The surface covered by this nanobody on FeoA, a protein of the Fe2+ transport system from Actinomycetospora, consisted of an exposed β-strand, the hairpin beside it and the adjoining helices. The effects described here, like the structures, came from computation and were not measured in any experiment.

Target sequence: MRVPEITDATVRPLDQWPVGTRGVLRAVRAAGPRRRRLAELGFVPGAAVEVVGRGAGGLVVGVNADARVAIDRAGAEELWVAGHD

Starting nanobody: EVQLVESGGGLVQAGDSLRLSCTASGRTGSGYATAWFRQAPGKEREFVSVILLSSGNTDYADSVRGRFSISADSAKNTVYLQMNSLKPEDTAVYYCAVLRVFGGYITIGEYSFTHWGQGTQVTVSS

Predicted complex (target, then binder):
Amino acid sequence: MRVPEITDATVRPLDQWPVGTRGVLRAVRAAGPRRRRLAELGFVPGAAVEVVGRGAGGLVVGVNADARVAIDRAGAEELWVAGHD
Amino acid sequence: EVQLVESGGGLVQAGDSLRLSCTASGRTGSGYATAWFRQAPGKEREFVSVILLSSGNTDYADSVRGRFSISADSAKNTVYLQMNSLKPEDTAVYYCAVLRVFGGYITIGEYSFTHWGQGTQVTVSS
Repeated sequence: MRVPEITDATVRPLDQWPVGTRGVLRAVRAAGPRRRRLAELGFVPGAAVEVVGRGAGGLVVGVNADARVAIDRAGAEELWVAGHD
Repeated sequence: EVQLVESGGGLVQAGDSLRLSCTASGRTGSGYATAWFRQAPGKEREFVSVILLSSGNTDYADSVRGRFSISADSAKNTVYLQMNSLKPEDTAVYYCAVLRVFGGYITIGEYSFTHWGQGTQVTVSS
């Protein structure tokens, strides 16, 4: 059995990954209160994330295979993810 | 631990009004939206209304728009659903739920709410 090693060639904002992407949160590019609120929702570097759904104003993201969070486009742009399909 | 308690359900006649309450206790720090859903016997649970607590923005299912009104009293950690002009088709168990939201985006679909109440029965007789 051979599984290609997944290399982290690209870290991109979460809003740029397609539905179904699973990845690891590498950076939270938000400051102050926004960063704290994201952390309270589970968005800290190292968190496992999955893009569950997408709409015109944002996306639904699974965090650590536990909770789903609706996040607007601005928030999704602040969450930088090393993703793979 | 967050607990949600619905109240205000009952048996009424078509055309009557009821006001449901959803009171939160415990930690609700990350929850930014409260929604009402309903489930009639033998049917799937369906969206009724939502309020985004940070902005006061609201939305409604088409079947209740104009008849139902959602509001919040943040001092009491309570969200209300005012239901006017009730019809037999509104008969259902009504649930409140808290949705984890970041920002102003609300979508209803496949994602999970973090906490649900136990439900309150509304029965509208013809």

Residues are numbered sequentially along each chain, with no antibody scheme applied. In the starting model, the contacts all came from the binder's CDR3, where the main chain of Arg100 and Phe102 paired with the target strand at Ala70 and Asp72. The binder's Phe102 ring lay among target residues Arg34, Arg37, Leu38, Leu41, Ile71 and Gly75, and its Tyr105 lay over the target's Gly57 and Gly58. Each variant changed the nanobody alone and was compared with the reference, the best design up to that point.

Ser30Asn + Phe102Met + Tyr111His was predicted to be deleterious. Ser30, in CDR1, had made no lasting contact, but Phe102 had filled the pocket by the target's helices and Tyr111 had rested on its Val60. The variant could not be placed reliably. A flexible methionine may fill that pocket less well than a flat ring, though any of the changes could have contributed.

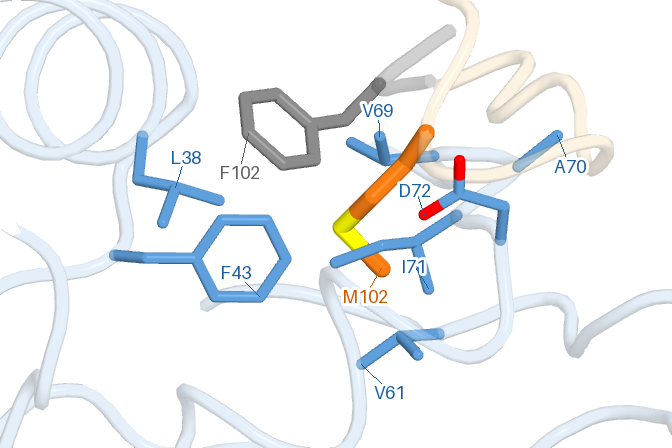
Phe102Met laid onto the reference pose, with the old side chain gray, the new one orange and target residues, including Leu38 and Ile71, blue. Each close-up shows one of several predicted models, with close polar atoms joined by dashes; the text goes by what most predictions agree on, which may be fewer bonds.

Arg100Trp was predicted to be strongly deleterious. The arginine had leaned on the target's Leu41 while its backbone bonded to Ala70. No dependable pose emerged with tryptophan, perhaps because a rigid indole was too broad to fit beside the paired strands.

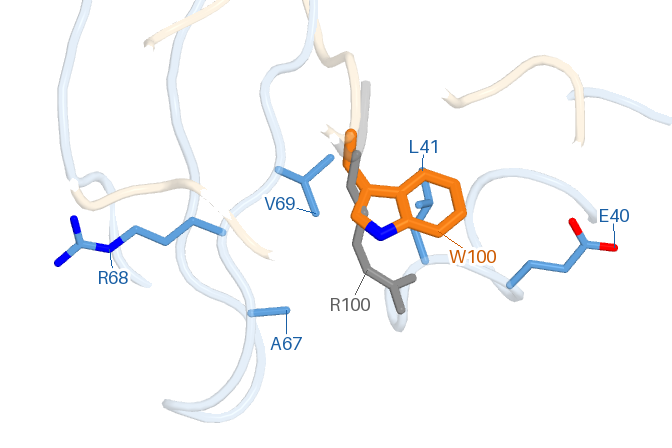
Arg100Trp laid onto the reference pose, near target Glu40, Leu41 and Val69.

For Val101Ser, too, the prediction was strongly deleterious. The valine had only grazed the target's Val69 and Ala70, so contacts hardly explained why the pose became uncertain. A β-branched residue favors an extended backbone and may have held this segment in shape for pairing.

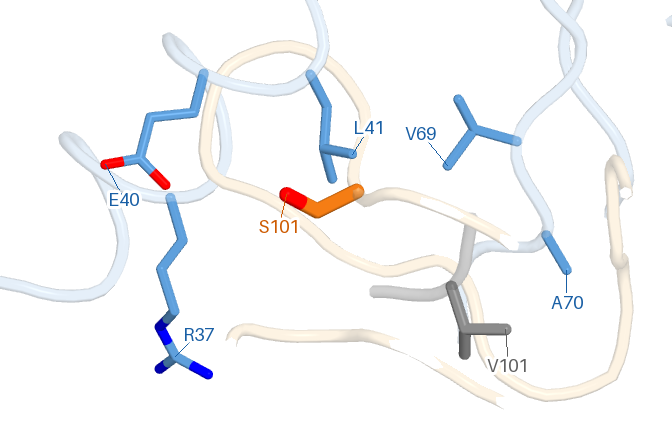
Val101Ser laid onto the reference pose, near target Leu41, Val69 and Ala70.

Tyr32Glu + Phe102Leu + Gly104Gln was predicted to be highly deleterious, and gave no trustworthy complex. Tyr32 had stayed off the target, whereas the backbone of Gly104 had bonded to the target's Asp72. A smaller residue in the Phe102 pocket and a larger one in the turn were both plausible causes.

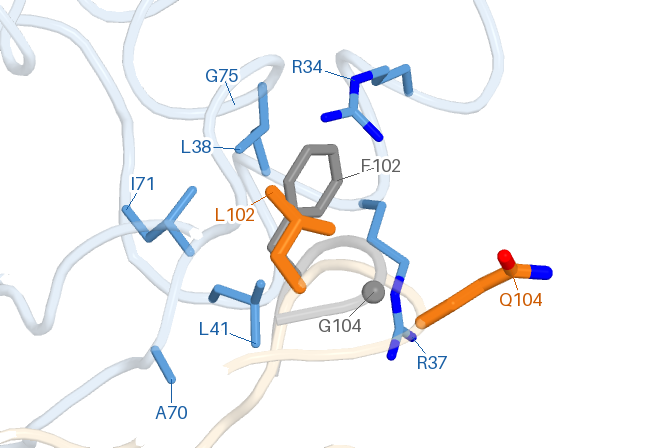
Phe102Leu and Gly104Gln, with target Arg34, Leu38, Leu41 and Ile71.

Arg100Leu + Gly104Ser + Thr114Asp was predicted to be beneficial and became the reference. Leu100 kept the old contacts and extended its nonpolar reach to the target's Val69, while Ser104 preserved the backbone bond to Asp72. Where Thr114 had made no steady contact, Asp114 lay against the target's Arg68 and hydrogen-bonded to its main chain. An acid suits that basic neighbor, but the gain belonged to the set as a whole.

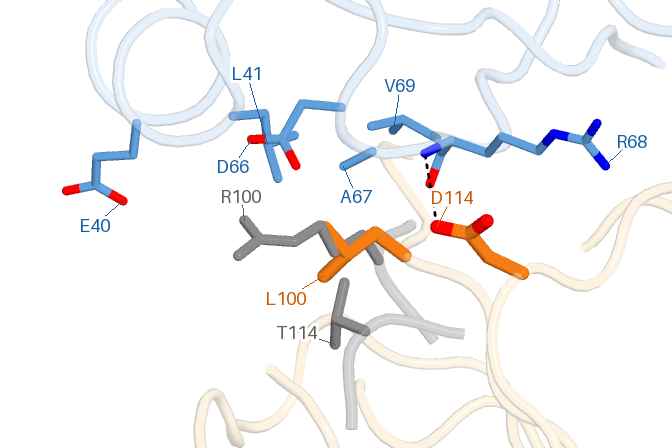
Arg100Leu and Thr114Asp, with target Leu41, Arg68 and Val69.

On this background, Tyr111Glu was predicted to be strongly deleterious. Tyr111 now bonded through its backbone to the target's Arg68, a bond that glutamate could in principle keep, yet the variant had no convincing pose. The ring may have been supporting the loop in this particular design.

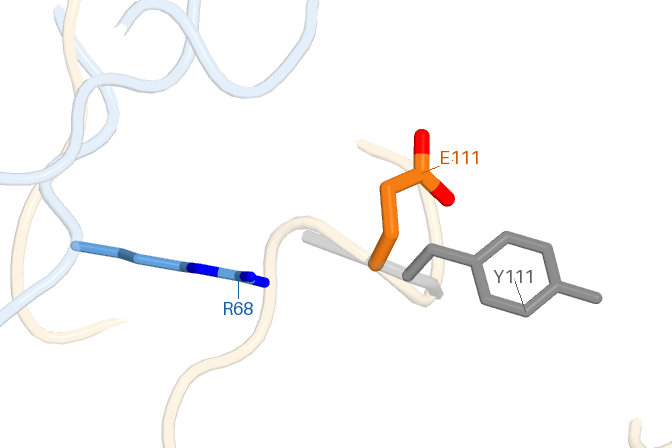
Tyr111Glu laid onto the reference pose, beside target Arg68.

Leu52Ile + Leu99Val + Thr107Pro was predicted to be strongly beneficial, and all three changes were carried forward. Binder position 52, in CDR2, remained outside the interface. Val99 kept the contact with the target's Arg68 but gave up those with Val60 and Ala70, and Pro107 reached Ala70, which the threonine had not. Leu100 also gained a main-chain bond with the target's Arg68. Valine's strand preference and proline's rigidity may together have settled the loop against the sheet.

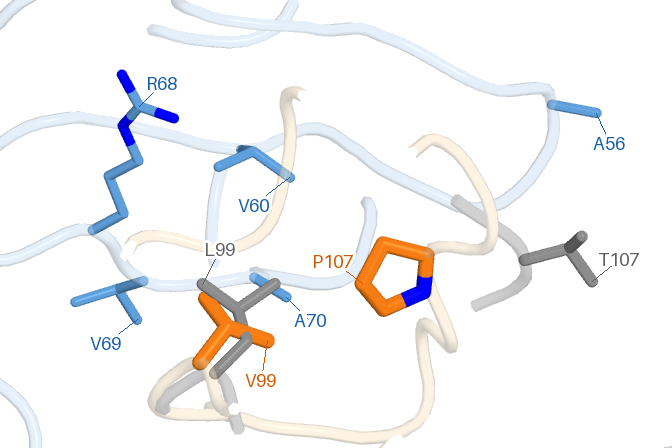
Leu99Val and Thr107Pro, with target Val60, Arg68 and Ala70.

The prediction for Pro107Tyr + Tyr111Lys was severely deleterious, with no reliable placement. It replaced the compact ring on the target's Ala70 with a bulky one and brought a positive charge near its Arg68. Either could have unsettled the loop.

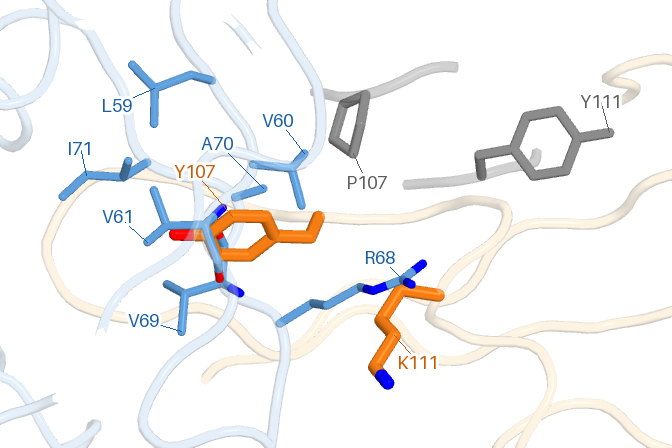
Pro107Tyr and Tyr111Lys laid onto the reference pose, near target Val60, Arg68 and Ala70.

The reversion Leu100Arg was predicted to be neutral, so leucine stayed. Arginine still touched the target's Leu41 and Val69 and paired with Ala70, although the main-chain bond to Arg68 disappeared. Its aliphatic stem could apparently stand in for leucine.

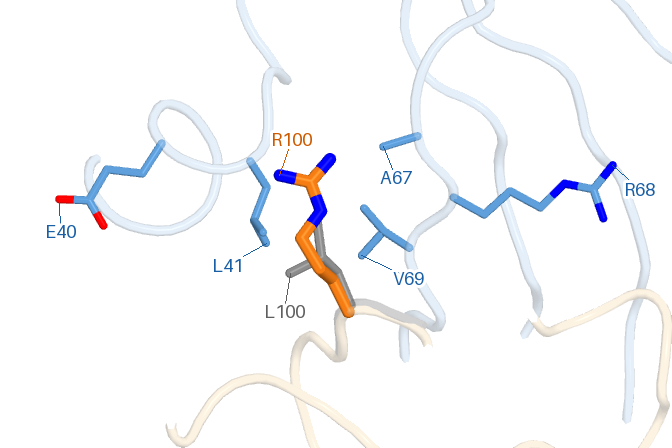
Leu100Arg, with target Glu40, Leu41 and Val69.

Leu100Pro + Val101Ile + Phe113Glu was predicted to be very deleterious and left the pose unresolved. Val101 and Phe113 had only brushed the target, but Leu100 had paired with its Arg68 and Ala70. Proline lacks an amide hydrogen and distorts strands, which made it the likeliest cause.

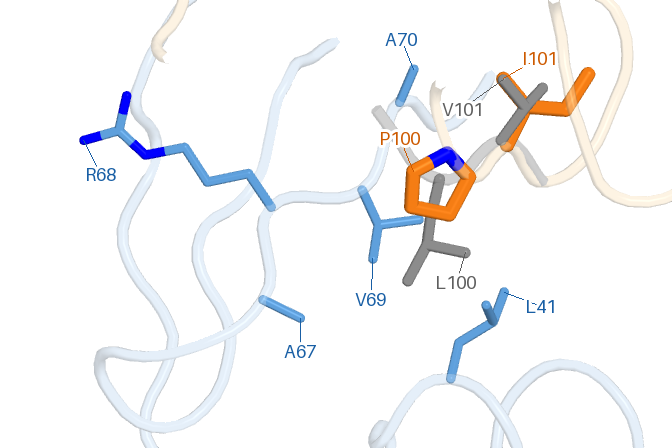
Leu100Pro and Val101Ile, with target Leu41, Arg68 and Ala70.

Leu100Gly + Phe102Leu + Tyr105Asp was likewise predicted to be strongly deleterious. It removed the side chain against the target's Leu41 and Val69 and shrank the one in the pocket. It also took away the ring that had covered the target's Gly55, Gly57, Gly58 and Leu59 and bonded to the Gly55 backbone. With so much packing surface gone, the absence of a settled pose was understandable.

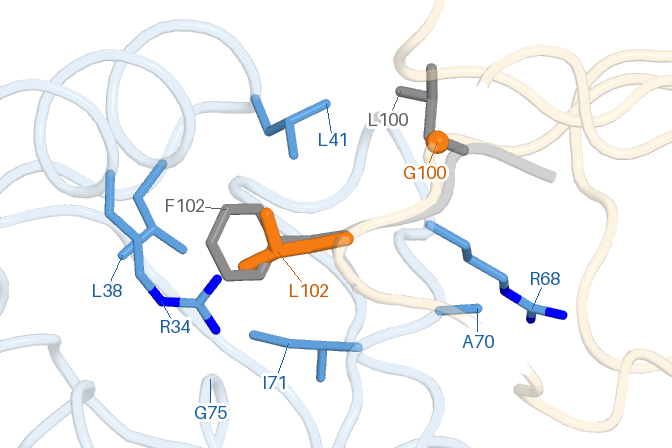
Phe102Leu and Leu100Gly, with target Leu38, Leu41 and Ile71.

Tyr111Glu, applied to the current reference, was predicted to be neutral and was not kept. Glutamate retained the tyrosine's backbone bond to the target's Arg68. Since the same change had been costly earlier, the loop carrying Val99 and Pro107 may have depended less on the ring.

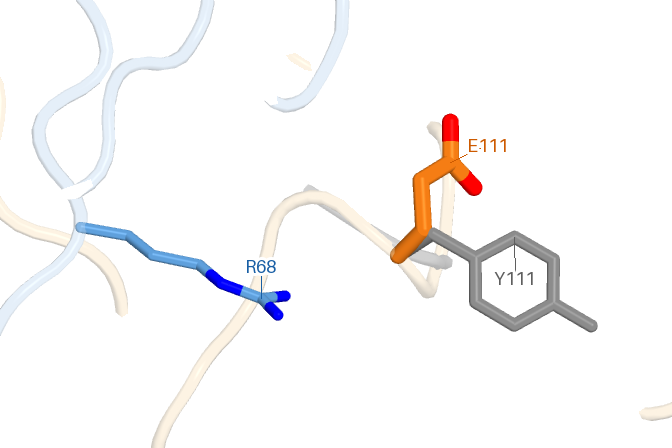
Tyr111Glu beside target Arg68.

Pro107Ile + Asp114Pro was predicted to be strongly deleterious, and the binder could not be positioned with any certainty. The proline on the target's Ala70 and the aspartate bonded to its Arg68 backbone were both removed, so lost rigidity could not be separated from lost polar contact.

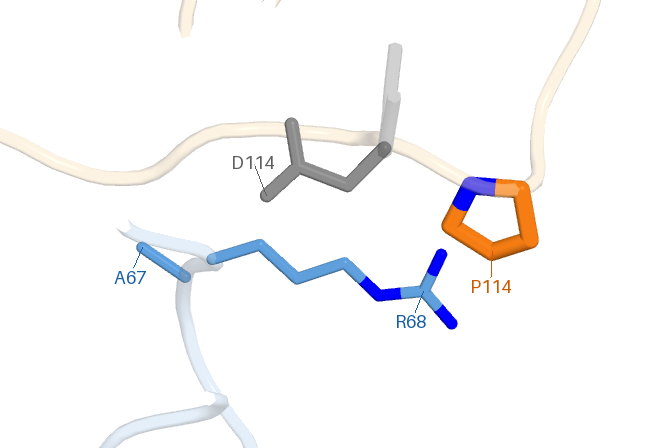
Asp114Pro laid onto the reference pose, beside target Ala67 and Arg68.

With Phe102Leu + Ser104Asp + Pro107Tyr, the predicted effect was again heavily deleterious and no clear pose was found. Ser104 had by now been bonding to the target's Asp72 through both backbone and side chain, and an aspartate there would probably be repelled. The pocket ring and the proline on the target's Ala70 were lost too.

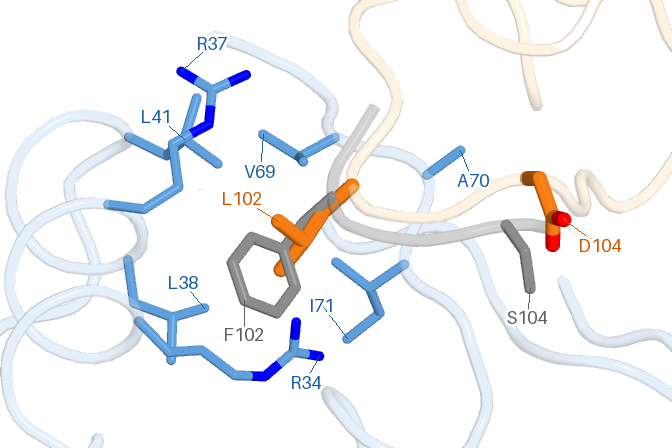
Phe102Leu and Ser104Asp, with target Arg34, Leu38, Leu41 and Ile71.

Ile108Lys was predicted to be beneficial and entered the reference. Neither residue touched the target consistently, so contacts did not explain the gain. Lysine may simply have suited an exposed loop position better.

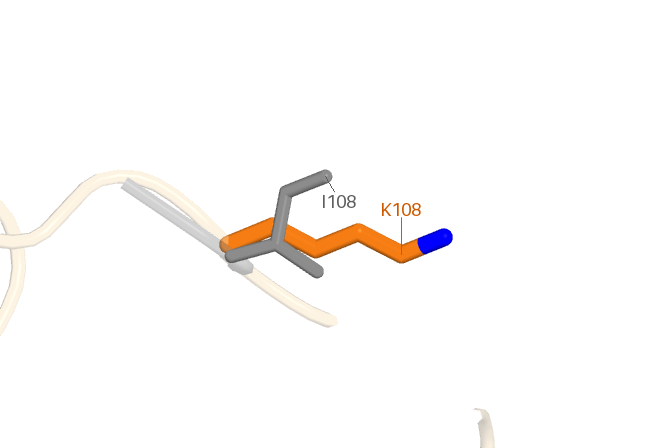
Ile108Lys, with no target residue close enough to be drawn.

Pro107Gly was predicted to be strongly deleterious, and the pose became doubtful. Glycine removed the ring that had rested on the target's Ala70 and freed the backbone. As a lone change, it supported the idea that proline contributed packing, rigidity or both.

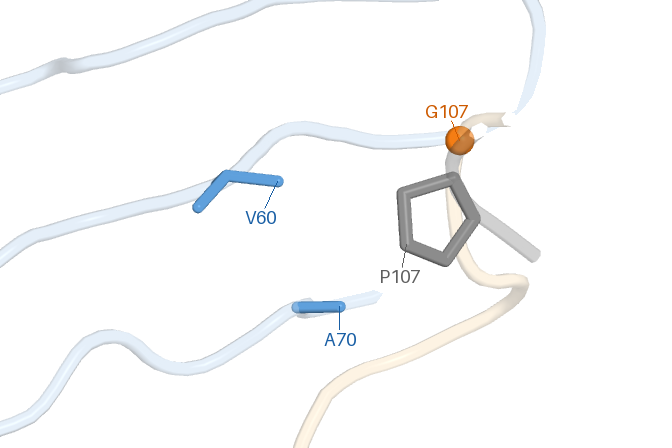
Pro107Gly laid onto the reference pose, near target Val60 and Ala70.

Leu100Gln + Gly103Lys + Tyr105Thr was predicted to be highly deleterious, with no credible placement. Glutamine put a polar group by the target's Leu41 and Val69, and lysine added bulk where Gly103 had skimmed its Asp72. Threonine was probably too short to cover the glycine-rich hairpin or reach the target's Gly55 backbone.

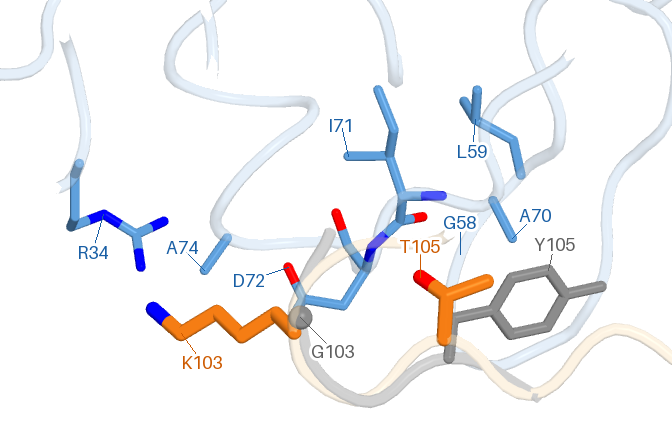
Tyr105Thr and Gly103Lys laid onto the reference pose, near target Gly58, Leu59 and Asp72.

Phe102Tyr + Ser112Met + Asp114Val was predicted to be strongly deleterious, although the complex remained well defined. Tyr102 stayed in the pocket and gained a hydrogen bond to the target's Glu78, but lost contact with Arg34. Met112 touched the target's Val60 as serine had, while Val114 lay against Arg68 without the aspartate's hydrogen bond. The new polar bond evidently did not offset the costs, which might have included burying a hydroxyl.

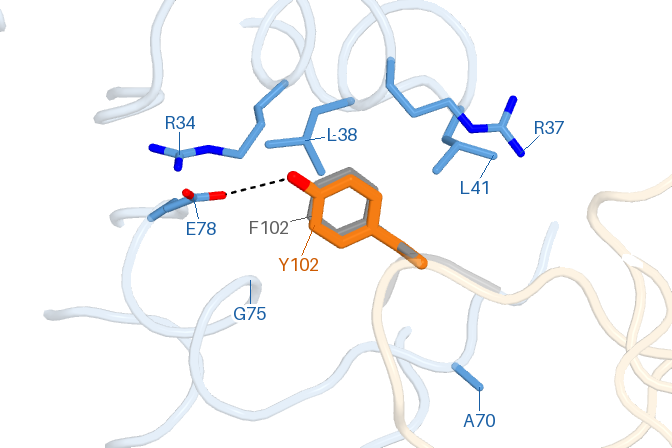
Phe102Tyr, with target Arg34, Leu38, Leu41 and Glu78.

Ile106Leu + Tyr111His was predicted to be beneficial and was adopted. Binder position 106 stayed clear of the target, and His111 kept the backbone bond to its Arg68. Elsewhere, Phe113 gained a backbone bond to that arginine and Asp114 reached the target's Ala67, while Tyr105 lost contact with Ile71. The benefit therefore seemed indirect, perhaps a small resettling of the loop.

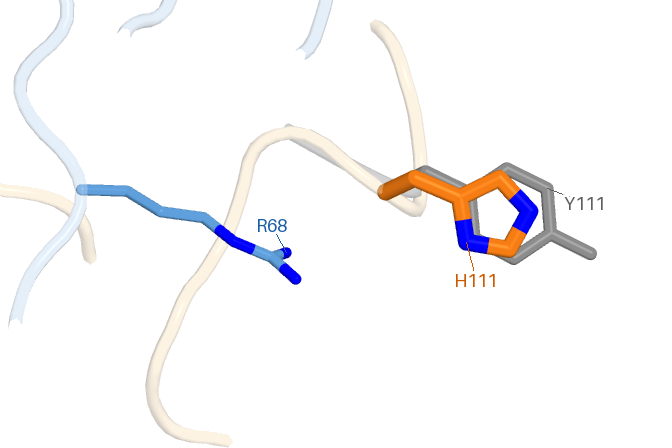
Tyr111His beside target Arg68.

This last variant was the best overall, with a confidently modelled interface and a large predicted improvement over the start. It carried Leu52Ile + Leu99Val + Arg100Leu + Gly104Ser + Ile106Leu + Thr107Pro + Ile108Lys + Tyr111His + Thr114Asp, and its Asp114 formed a salt bridge with the target's Arg68.

Final nanobody: EVQLVESGGGLVQAGDSLRLSCTASGRTGSGYATAWFRQAPGKEREFVSVIILSSGNTDYADSVRGRFSISADSAKNTVYLQMNSLKPEDTAVYYCAVVLVFGSYLPKGEHSFDHWGQGTQVTVSS

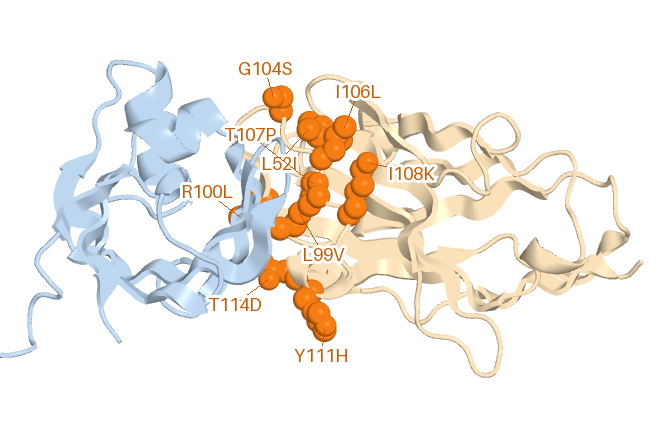
The whole final complex, with the target pale blue, the binder pale orange and the side chains that differ from the start as orange spheres.

The predictions favored a CDR3 that paired its backbone with the target's Ala70 and Asp72, with valine at binder position 101 and leucine or arginine at 100 against the target's Leu41 and Val69. The best designs kept Phe102 in the pocket by the target's Leu38 and Ile71, and Tyr105 over its glycine-rich hairpin, although neither was ever changed alone. They also placed a small hydrogen-bonding Ser104 by the target's Asp72, a rigid Pro107 on its Ala70, and Val99 and an acidic Asp114 at its Arg68, with Lys108 favored away from the interface. Binder position 111 worked through its backbone, and its tolerance depended on the surrounding loop. The clearest changes to avoid were tryptophan at 100, serine at 101 and glycine at 107. Combinations that put proline in the pairing segment, shrank either aromatic anchor or removed the acid at 114 were also predicted to be deleterious.